# Refining a minibinder against an NlpC/P60 protein

The target was an NlpC/P60 domain-containing protein from Hyphomicrobiales. Its site combined a helix, strands and neighboring loops into a hydrophobic patch with a charged rim.

Target sequence: MPDRLSAWQLEAFSRLIGAPYDPENRAPGFHCWGAFCAAQEILGRAGFPEFVPDSMTNRARIAALTGHPERGRWREIAAPEHGCAVLMGRSSLPIHIGCWLAIDGGGVLHAVPGPGVVFETLSRLRLASWRCITFHLPV

Starting 68-residue minibinder: MEMSDRDKMIYLAIMRLIKYRRADPSISKRAIEALRRRFEYLLAMLSPDVREAIREIVDELLRELERR

Structure prediction before any mutation:
Amino acid sequence: MPDRLSAWQLEAFSRLIGAPYDPENRAPGFHCWGAFCAAQEILGRAGFPEFVPDSMTNRARIAALTGHPERGRWREIAAPEHGCAVLMGRSSLPIHIGCWLAIDGGGVLHAVPGPGVVFETLSRLRLASWRCITFHLPV
Amino acid sequence: MEMSDRDKMIYLAIMRLIKYRRADPSISKRAIEALRRRFEYLLAMLSPDVREAIREIVDELLRELERR
């Protein structure tokens, strides 16, 4: 994936940003997995299975993210790459997912309860208490 | 002014949100406060020059919505 977005991709990502958070992933809103899948489609990757709607409990989110059938097809990488999955947790167990975009020093596009779909640097994510952040290439 | 891809992406999102909300015939006071927080979140991701160029437009929208 190139470091720059095409004009079409840039416009498409701008339409995701500012969309509301919706735990049921109903248009016009997204939950974290829904926003990740939408970002992957813009980057030319499709075919991610539908995720069961997020539970409010961290236990259910951990189980879904660690046990997701697609997880066995992802390769963990040491540093972020354009389009990679970003798993985020308050502990070592993930409860949240986003998409890395390697533009202008990089950041994570993700749907957050409250502000909705946003683009955040690693520094801002750490200030928001995402203590464990790992990167994965979906196949 | 030349904008980075990050600035362009966020700027377009902000301008679309402004246009959408201007057309909204009714919005609650709670929704206006949520919108204010969302704008501050997005503005913080912009370079200072771009942020300053559009801050007044955002503030004017919020004042307009509060007057309804």
């Amino acid at each position: 994936m190139p470091d720059r977005l095409s004009a079409w991709q840039l416009e498409a990502f701008s339409r995701l940003i500012g969309a509301p958070y919706d735990p049921e992933n109903r248009a016009p809103g997204f939950h974290c997995w829904g926003a990740f899948c939408a970002a992957q489609e813009i980057l030319g990757r499709a075919g991610f299975p539908e995720f069961v709607p997020d539970s409010m409990t961290n236990r259910a989110r951990i189980a879904a993210l660690t046990g997701h059938p697609e997880r066995g097809r992802w390769r963990e990488i040491a540093a972020p790459e354009h389009g990679c999955a970003v798993l985020m947790g308050r502990s070592s167990l993930p409860i949240h997912i986003g998409c890395w975009l390697a533009i202008d020093g990089g950041g994570v596009l993700h749907a957050v309860p409250g502000p909705g779909v946003v683009f955040e640097t690693l520094s801002r994510l750490r200030l928001a208490s995402w203590r464990c952040i790992t990167f994965h290439l979906p196949v | 002014m030349e904008m980075s891809d990050r600035d362009k992406m966020i700027y377009l999102a902000i301008m679309r949100l402004i246009k959408y909300r201007r057309a909204d015939p009714s919005i609650s006071k709670r929704a206006i406060e949520a919108l204010r927080r969302r704008f501050e979140y997005l503005l913080a991701m912009l370079s200072p020059d771009v942020r300053e160029a559009i801050r007044e437009i955002v503030d004017e929208l919020l004042r307009e919505l509060e007057r309804r």

The structures were modeled, and every effect on binding is a prediction, not a measurement. Each design was made from, and compared with, the best one so far, called the template. Replacements always refer to the binder.

## Design 1: Ser4Asn and Leu17Gln

Ser4, in the binder's opening loop, hydrogen-bonded to target Asp104, while Leu17 in its first helix had no stable contact. With both replaced, predicted binding was far stronger, and this became the template.

Asn4 lay against target Asp104 without the hydrogen bond, and Gln17 grazed target Ile17 and Gly18. Binder Met9 and Arg37 gained contacts with target Ser14 and Pro115, respectively. The binder may have settled more snugly, but neither replacement was tested alone.

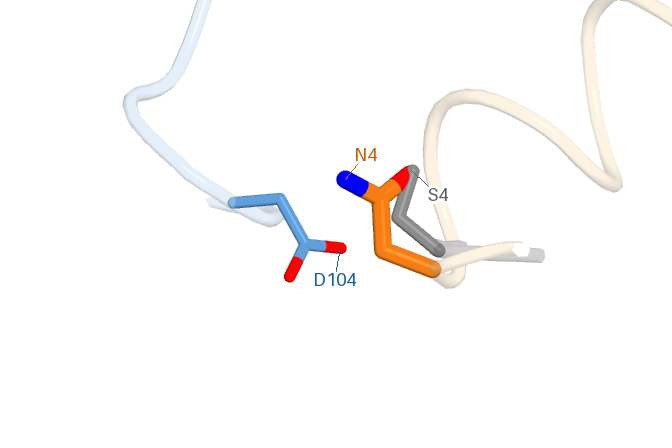
Ser4Asn beside target Asp104, with the old side chain gray, the new one orange and the target blue. Here and below, any dashes link polar atoms that lie close in one sampled model; the description keeps to bonds found in a majority of the models.

## Design 2: Asp5Glu

Asp5, in the first helix, formed a salt bridge with target Arg4 and touched target Leu10. Lengthening it gave a design that ranked better and was carried forward.

Glu5 gave up both contacts but hydrogen-bonded to the backbone of target Arg4 and Leu5 and packed against Ile103. The extra methylene probably supplied useful reach, outweighing repulsion from target Asp3 and Asp104.

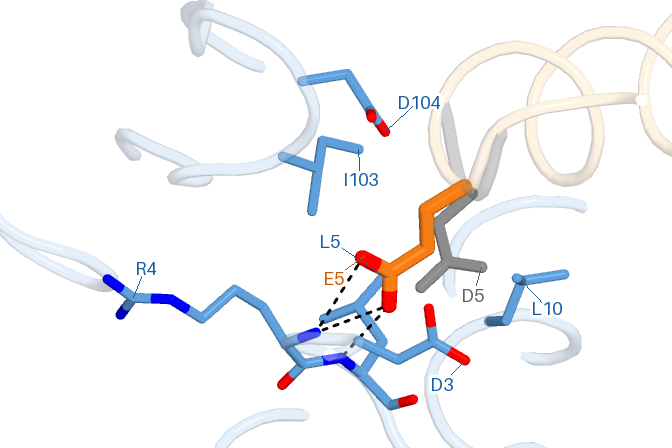
Asp5Glu among target Asp3, Arg4, Leu5 and Ile103.

## Design 3: Met9Leu, Ile10Tyr and Arg16His

Along the first helix, Met9 nestled among target Phe13, Ile17, Leu101, Ile103 and Phe119, and Ile10 brushed that same Phe119. Binder Arg16 made a salt bridge to target Glu11. The triple replacement ranked worse.

Leu9 lost target Leu101 and Ile103, Tyr10 hydrogen-bonded to the target's Phe119 backbone, and His16 bonded to target Glu11 and Ser14. Meanwhile, binder Asn4 and Glu5 lost contacts with target Asp104, so new bonds in one place may have cost others nearby.

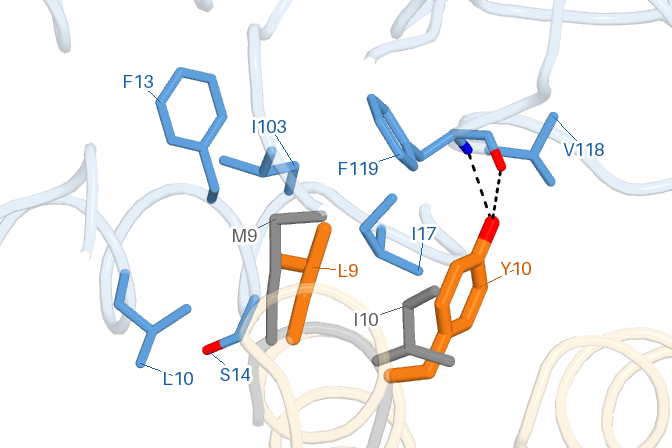
Met9Leu and Ile10Tyr facing target Phe13, Ile17 and Phe119.

## Design 4: Met9Leu

Here only Met9, at the heart of the hydrophobic patch, was replaced. The design ranked about the same, and the template stayed.

Leu9 kept target Phe13, Ser14 and Ile17 and gained Leu10, while losing Leu101, Ile103 and Phe119. Binder Ile10 and Leu12 picked up packing, which may have compensated. Leucine alone therefore did not explain design 3.

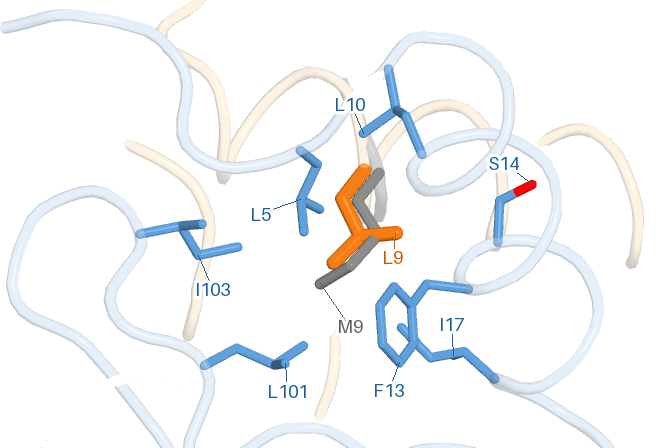
Met9Leu with target Leu10, Phe13, Ile17, Leu101 and Ile103.

## Design 5: Asn4Arg and Tyr41Ser

Asn4 touched target Asp104, and Tyr41, in the second helix, lay across target Pro115, Val118 and Glu120. Replacing both was predicted to weaken binding.

The new arginine met target Asp104 without forming a salt bridge, and Ser41 scarcely reached target Pro115 and Val118. Losing the ring's broad packing surface was a plausible cause.

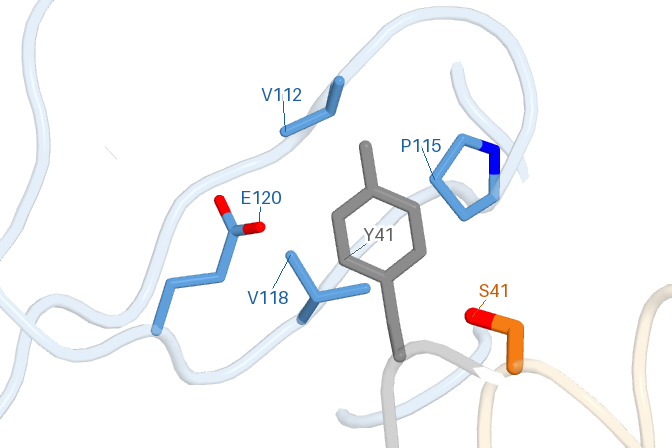
Tyr41Ser opposite target Pro115, Val118 and Glu120.

## Design 6: Asn4His and Lys8Val

Asn4 rested on target Asp104, and first-helix Lys8 on target Leu10. This variant was expected to be a weaker binder.

Both new residues kept those partners, but binder Glu5 lost its packing with target Leu5, and binder Met9 with target Leu101. Valine, whose branching suits helices poorly, may have disturbed its neighbors.

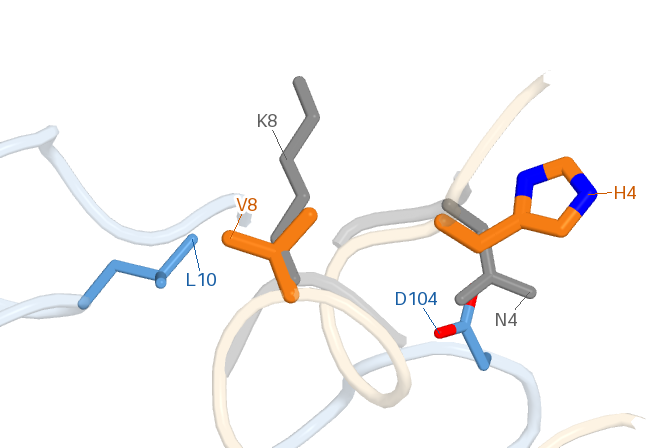
Asn4His and Lys8Val near target Asp104 and Leu10.

## Design 7: Glu5Asp, Met45Gly and Glu56Pro

Glu5 held the backbone of target Arg4 and Leu5, while second-helix Met45 covered target Phe119, Glu120 and Thr121. Glu56, in the binder's third helix, had no lasting contact. The combination ranked worse.

Asp5 traded those backbone bonds for its earlier salt bridge, and neither Gly45 nor Pro56 engaged the target. Glycine and proline also tend to destabilize helices, so all three could have contributed.

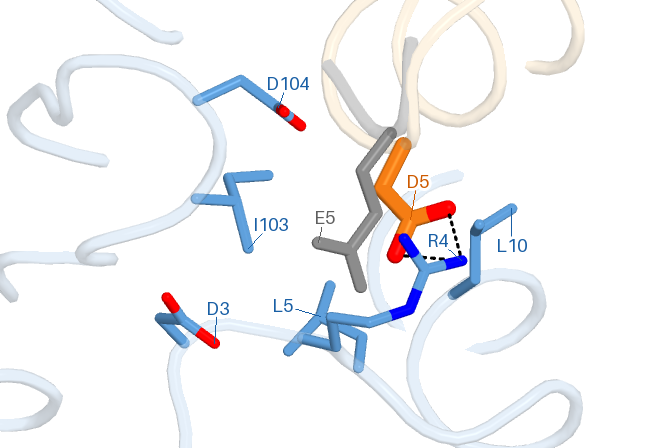
Glu5Asp beside target Arg4, Leu5, Leu10 and Asp104.

## Design 8: Arg38Asn and Tyr41Lys

From the second helix, Arg38 hydrogen-bonded to the backbone of target Gly18 and Pro115, while Tyr41 covered target Pro115, Val118 and Glu120. Predicted binding was weaker after their replacement.

Asn38 made no persistent contact, probably being too short, and Lys41 retained only target Pro115. A new salt bridge from binder Arg6 to target Asp104 apparently could not make up the difference.

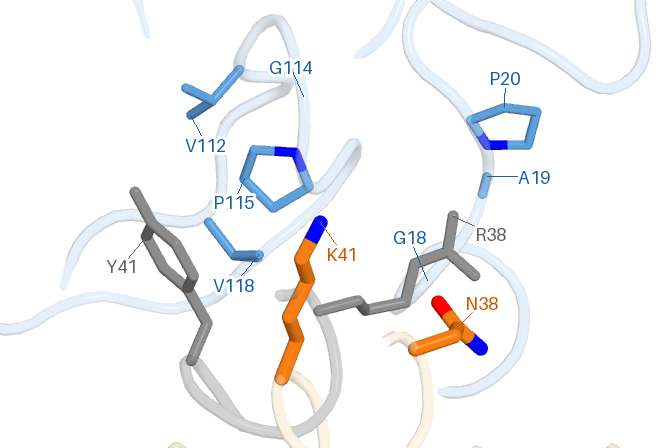
Arg38Asn and Tyr41Lys with target Gly18, Pro115 and Val118.

## Design 9: Glu5Ile and Leu42Arg

Glu5 bonded to the target's N-terminal loop, and second-helix Leu42 touched target Ile17. The resulting design was predicted to bind more weakly.

Ile5 still met target Asp3 and Ile103, but its side chain could not form hydrogen bonds. Arg42 left target Ile17 to bond with the Pro115 backbone. That bond and the relief of charge repulsion seemed worth less than the contacts surrendered.

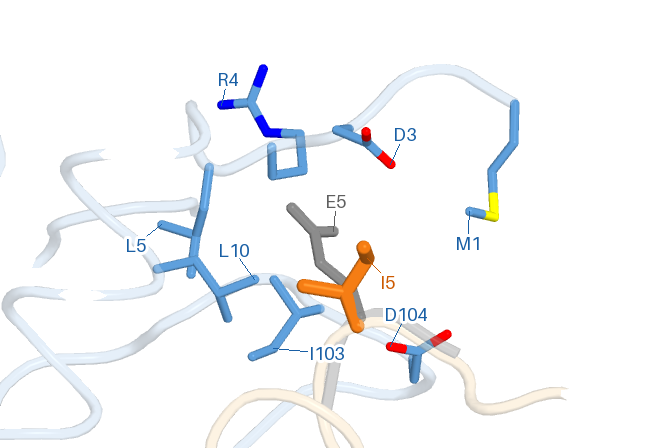
Glu5Ile among target Asp3, Arg4, Leu5 and Ile103.

## Design 10: Arg38Met and Tyr41Phe

Arg38 and Tyr41 both contacted target Pro115, the arginine also bonding to target Gly18. With their polar groups removed, the design ranked far worse.

The binder adopted a different pose, with Met38 on target Ile17 and Ile103, and Phe41 on target Leu10 and Ile103. A greasier second helix may have been drawn to the patch that the first helix had occupied.

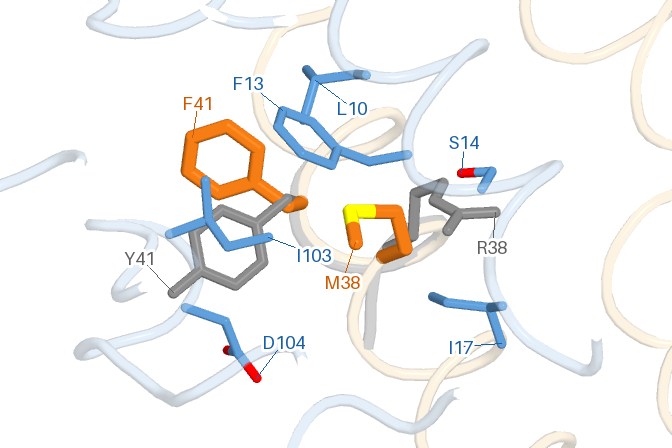
Arg38Met and Tyr41Phe near target Leu10, Ile17 and Ile103, with the old binder laid onto the new pose.

## Design 11: Met9Tyr and Ala44Glu

Met9 sat in the hydrophobic patch, whereas second-helix Ala44 only skimmed target Arg124. Predicted binding became far weaker.

The binder could not be placed reliably, leaving no contacts to interpret. Since leucine was tolerated at position 9, a rigid tyrosine may have been too bulky, though Glu44 could share the blame.

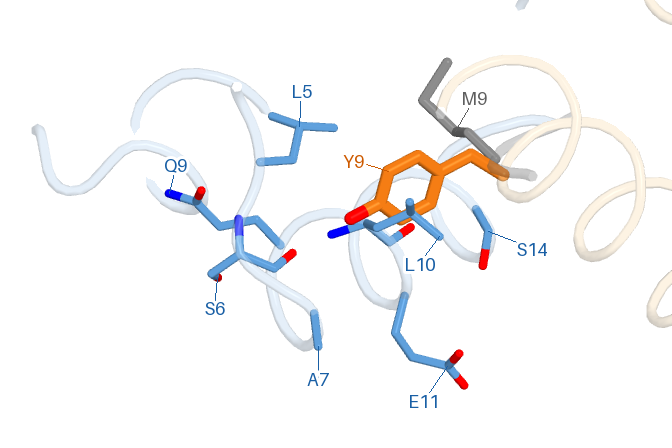
Met9Tyr near target Leu5, Leu10 and Ser14, with the variant laid onto the template's pose.

## Design 12: Glu5Met, Arg6Ser and Lys8Ser

In the first helix, Glu5 bonded to target Arg4 and Leu5, Arg6 lay against target Ile103, Asp104 and Phe119, and Lys8 met target Leu10. Removing the three charges was predicted to weaken binding.

Met5 kept much of the packing but lost those bonds, Ser6 no longer reached target Phe119, and Ser8 hardly met target Leu10. This end of the helix had probably lost some grip.

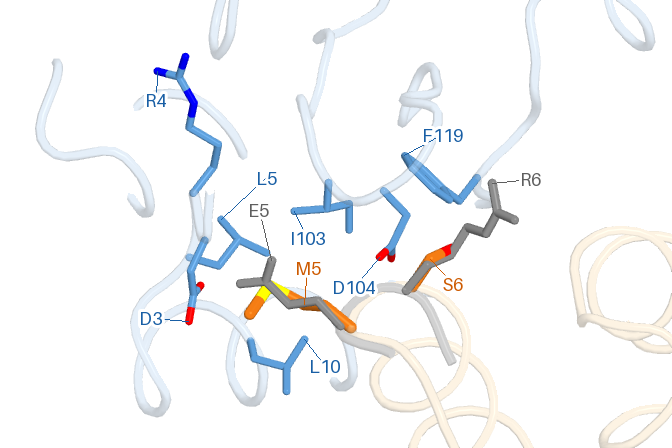
Glu5Met and Arg6Ser with target Leu5, Ile103, Asp104 and Phe119.

## Design 13: Lys8Tyr

Lys8, which leaned on target Leu10, was now replaced alone. The design ranked worse.

Tyr8 kept that contact, and binder Glu5 and Met9 also came to touch target Leu10. The contacts did not explain the result, although lysine's charge may have been useful near the acidic rim.

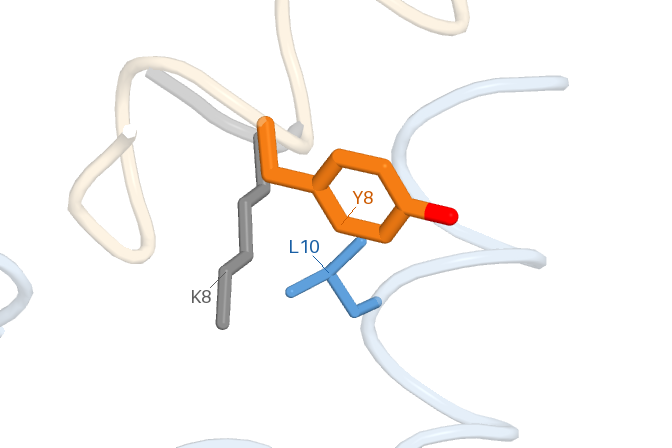
Lys8Tyr next to target Leu10.

## Design 14: Ile10Trp

Binder Ile10 made only glancing contact with target Phe119. With tryptophan there, the design was expected to be a far weaker binder.

No dependable pose emerged. Together with the tyrosine in design 3, this suggested limited room for large rings: a light contact need not mean an empty pocket.

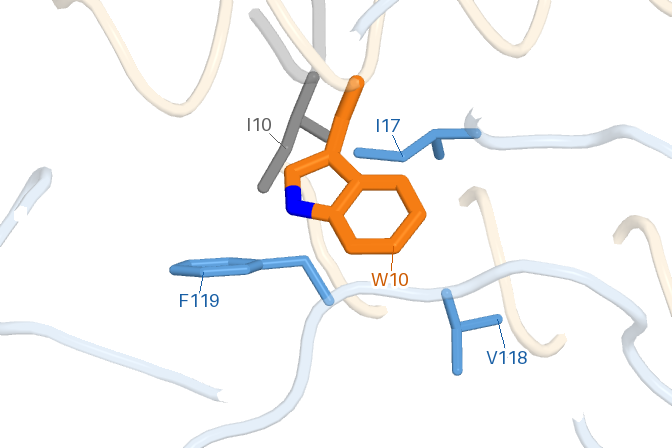
Ile10Trp beside target Ile17, Val118 and Phe119.

## Design 15: Glu5Pro, Ala13Lys and Tyr41His

Glu5 held the target's N-terminal loop, first-helix Ala13 fitted against target Ser14 and Ile17, and Tyr41 spanned target Pro115, Val118 and Glu120. This design ranked far worse.

Its placement was too uncertain to read contacts. Proline could not supply glutamate's hydrogen bonds, and lysine may have overfilled alanine's space, but the three effects could not be separated.

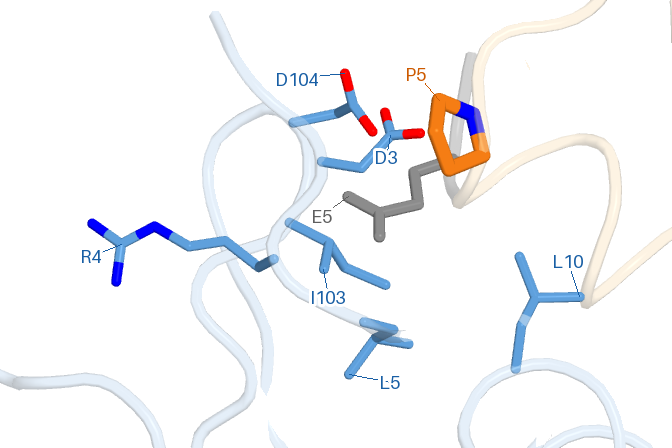
Glu5Pro near target Arg4, Leu5 and Asp104, with the variant laid onto the template's pose.

## Design 16: Met9Leu, Arg16His and Arg37Val

Met9 occupied the hydrophobic patch, Arg16 paired with target Glu11 but lay near target Arg15, and second-helix Arg37 touched target Pro115. The design was predicted to bind more tightly and became the template.

Leu9 packed as in design 4, and Val37 kept target Pro115. His16 hydrogen-bonded to target Glu11 and Ser14 without setting a like charge beside Arg15. That relief may have helped, but Leu9 and His16 also appeared in design 3, so the difference presumably lay in keeping binder Ile10, adding Val37, or both.

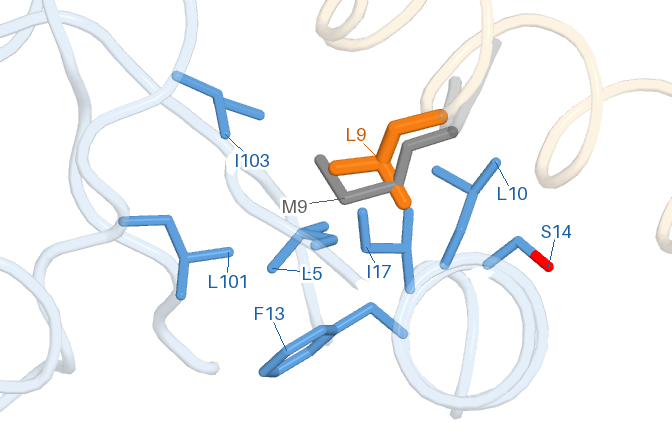
Met9Leu against target Leu10, Phe13, Ser14 and Ile17.

## The resulting binder

Design 16 was the best overall and ranked far better than the start, with a confidently modeled interface. It carried Ser4Asn, Asp5Glu, Met9Leu, Arg16His, Leu17Gln and Arg37Val.

Final sequence: MEMNERDKLIYLAIMHQIKYRRADPSISKRAIEALRVRFEYLLAMLSPDVREAIREIVDELLRELERR

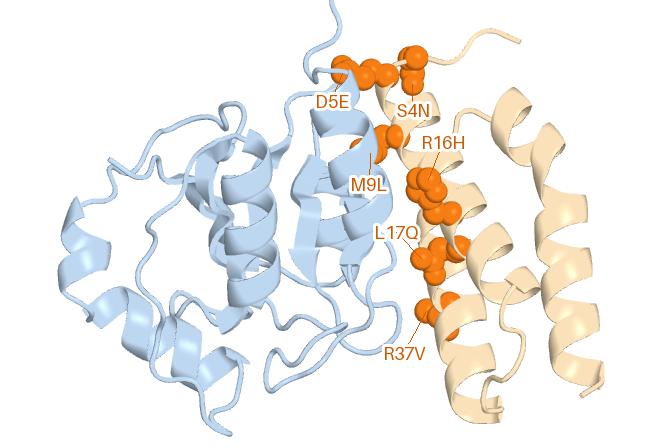
The final complex, with the target pale blue, the binder pale orange and side chains that differ from the start as orange spheres.

## What this target wants

On the binder's first helix, the predictions favored glutamate at position 5 to reach the backbone of target Arg4 and Leu5, and leucine or methionine at 9 for the hydrophobic patch. They also supported keeping Arg6, Lys8, Ile10 and a small Ala13. Binder Asn4, His16, Gln17 and Val37 were favored only as parts of combinations.

On the second helix, they favored Arg38 for backbone bonds to target Gly18 and Pro115, with binder Tyr41, Leu42 and Met45 providing packing, although these were never replaced singly.

The predictions argued against aromatic rings at binder positions 8 to 10, shrinking the large contact residues, putting glycine or proline in the helices, and making both 38 and 41 nonpolar.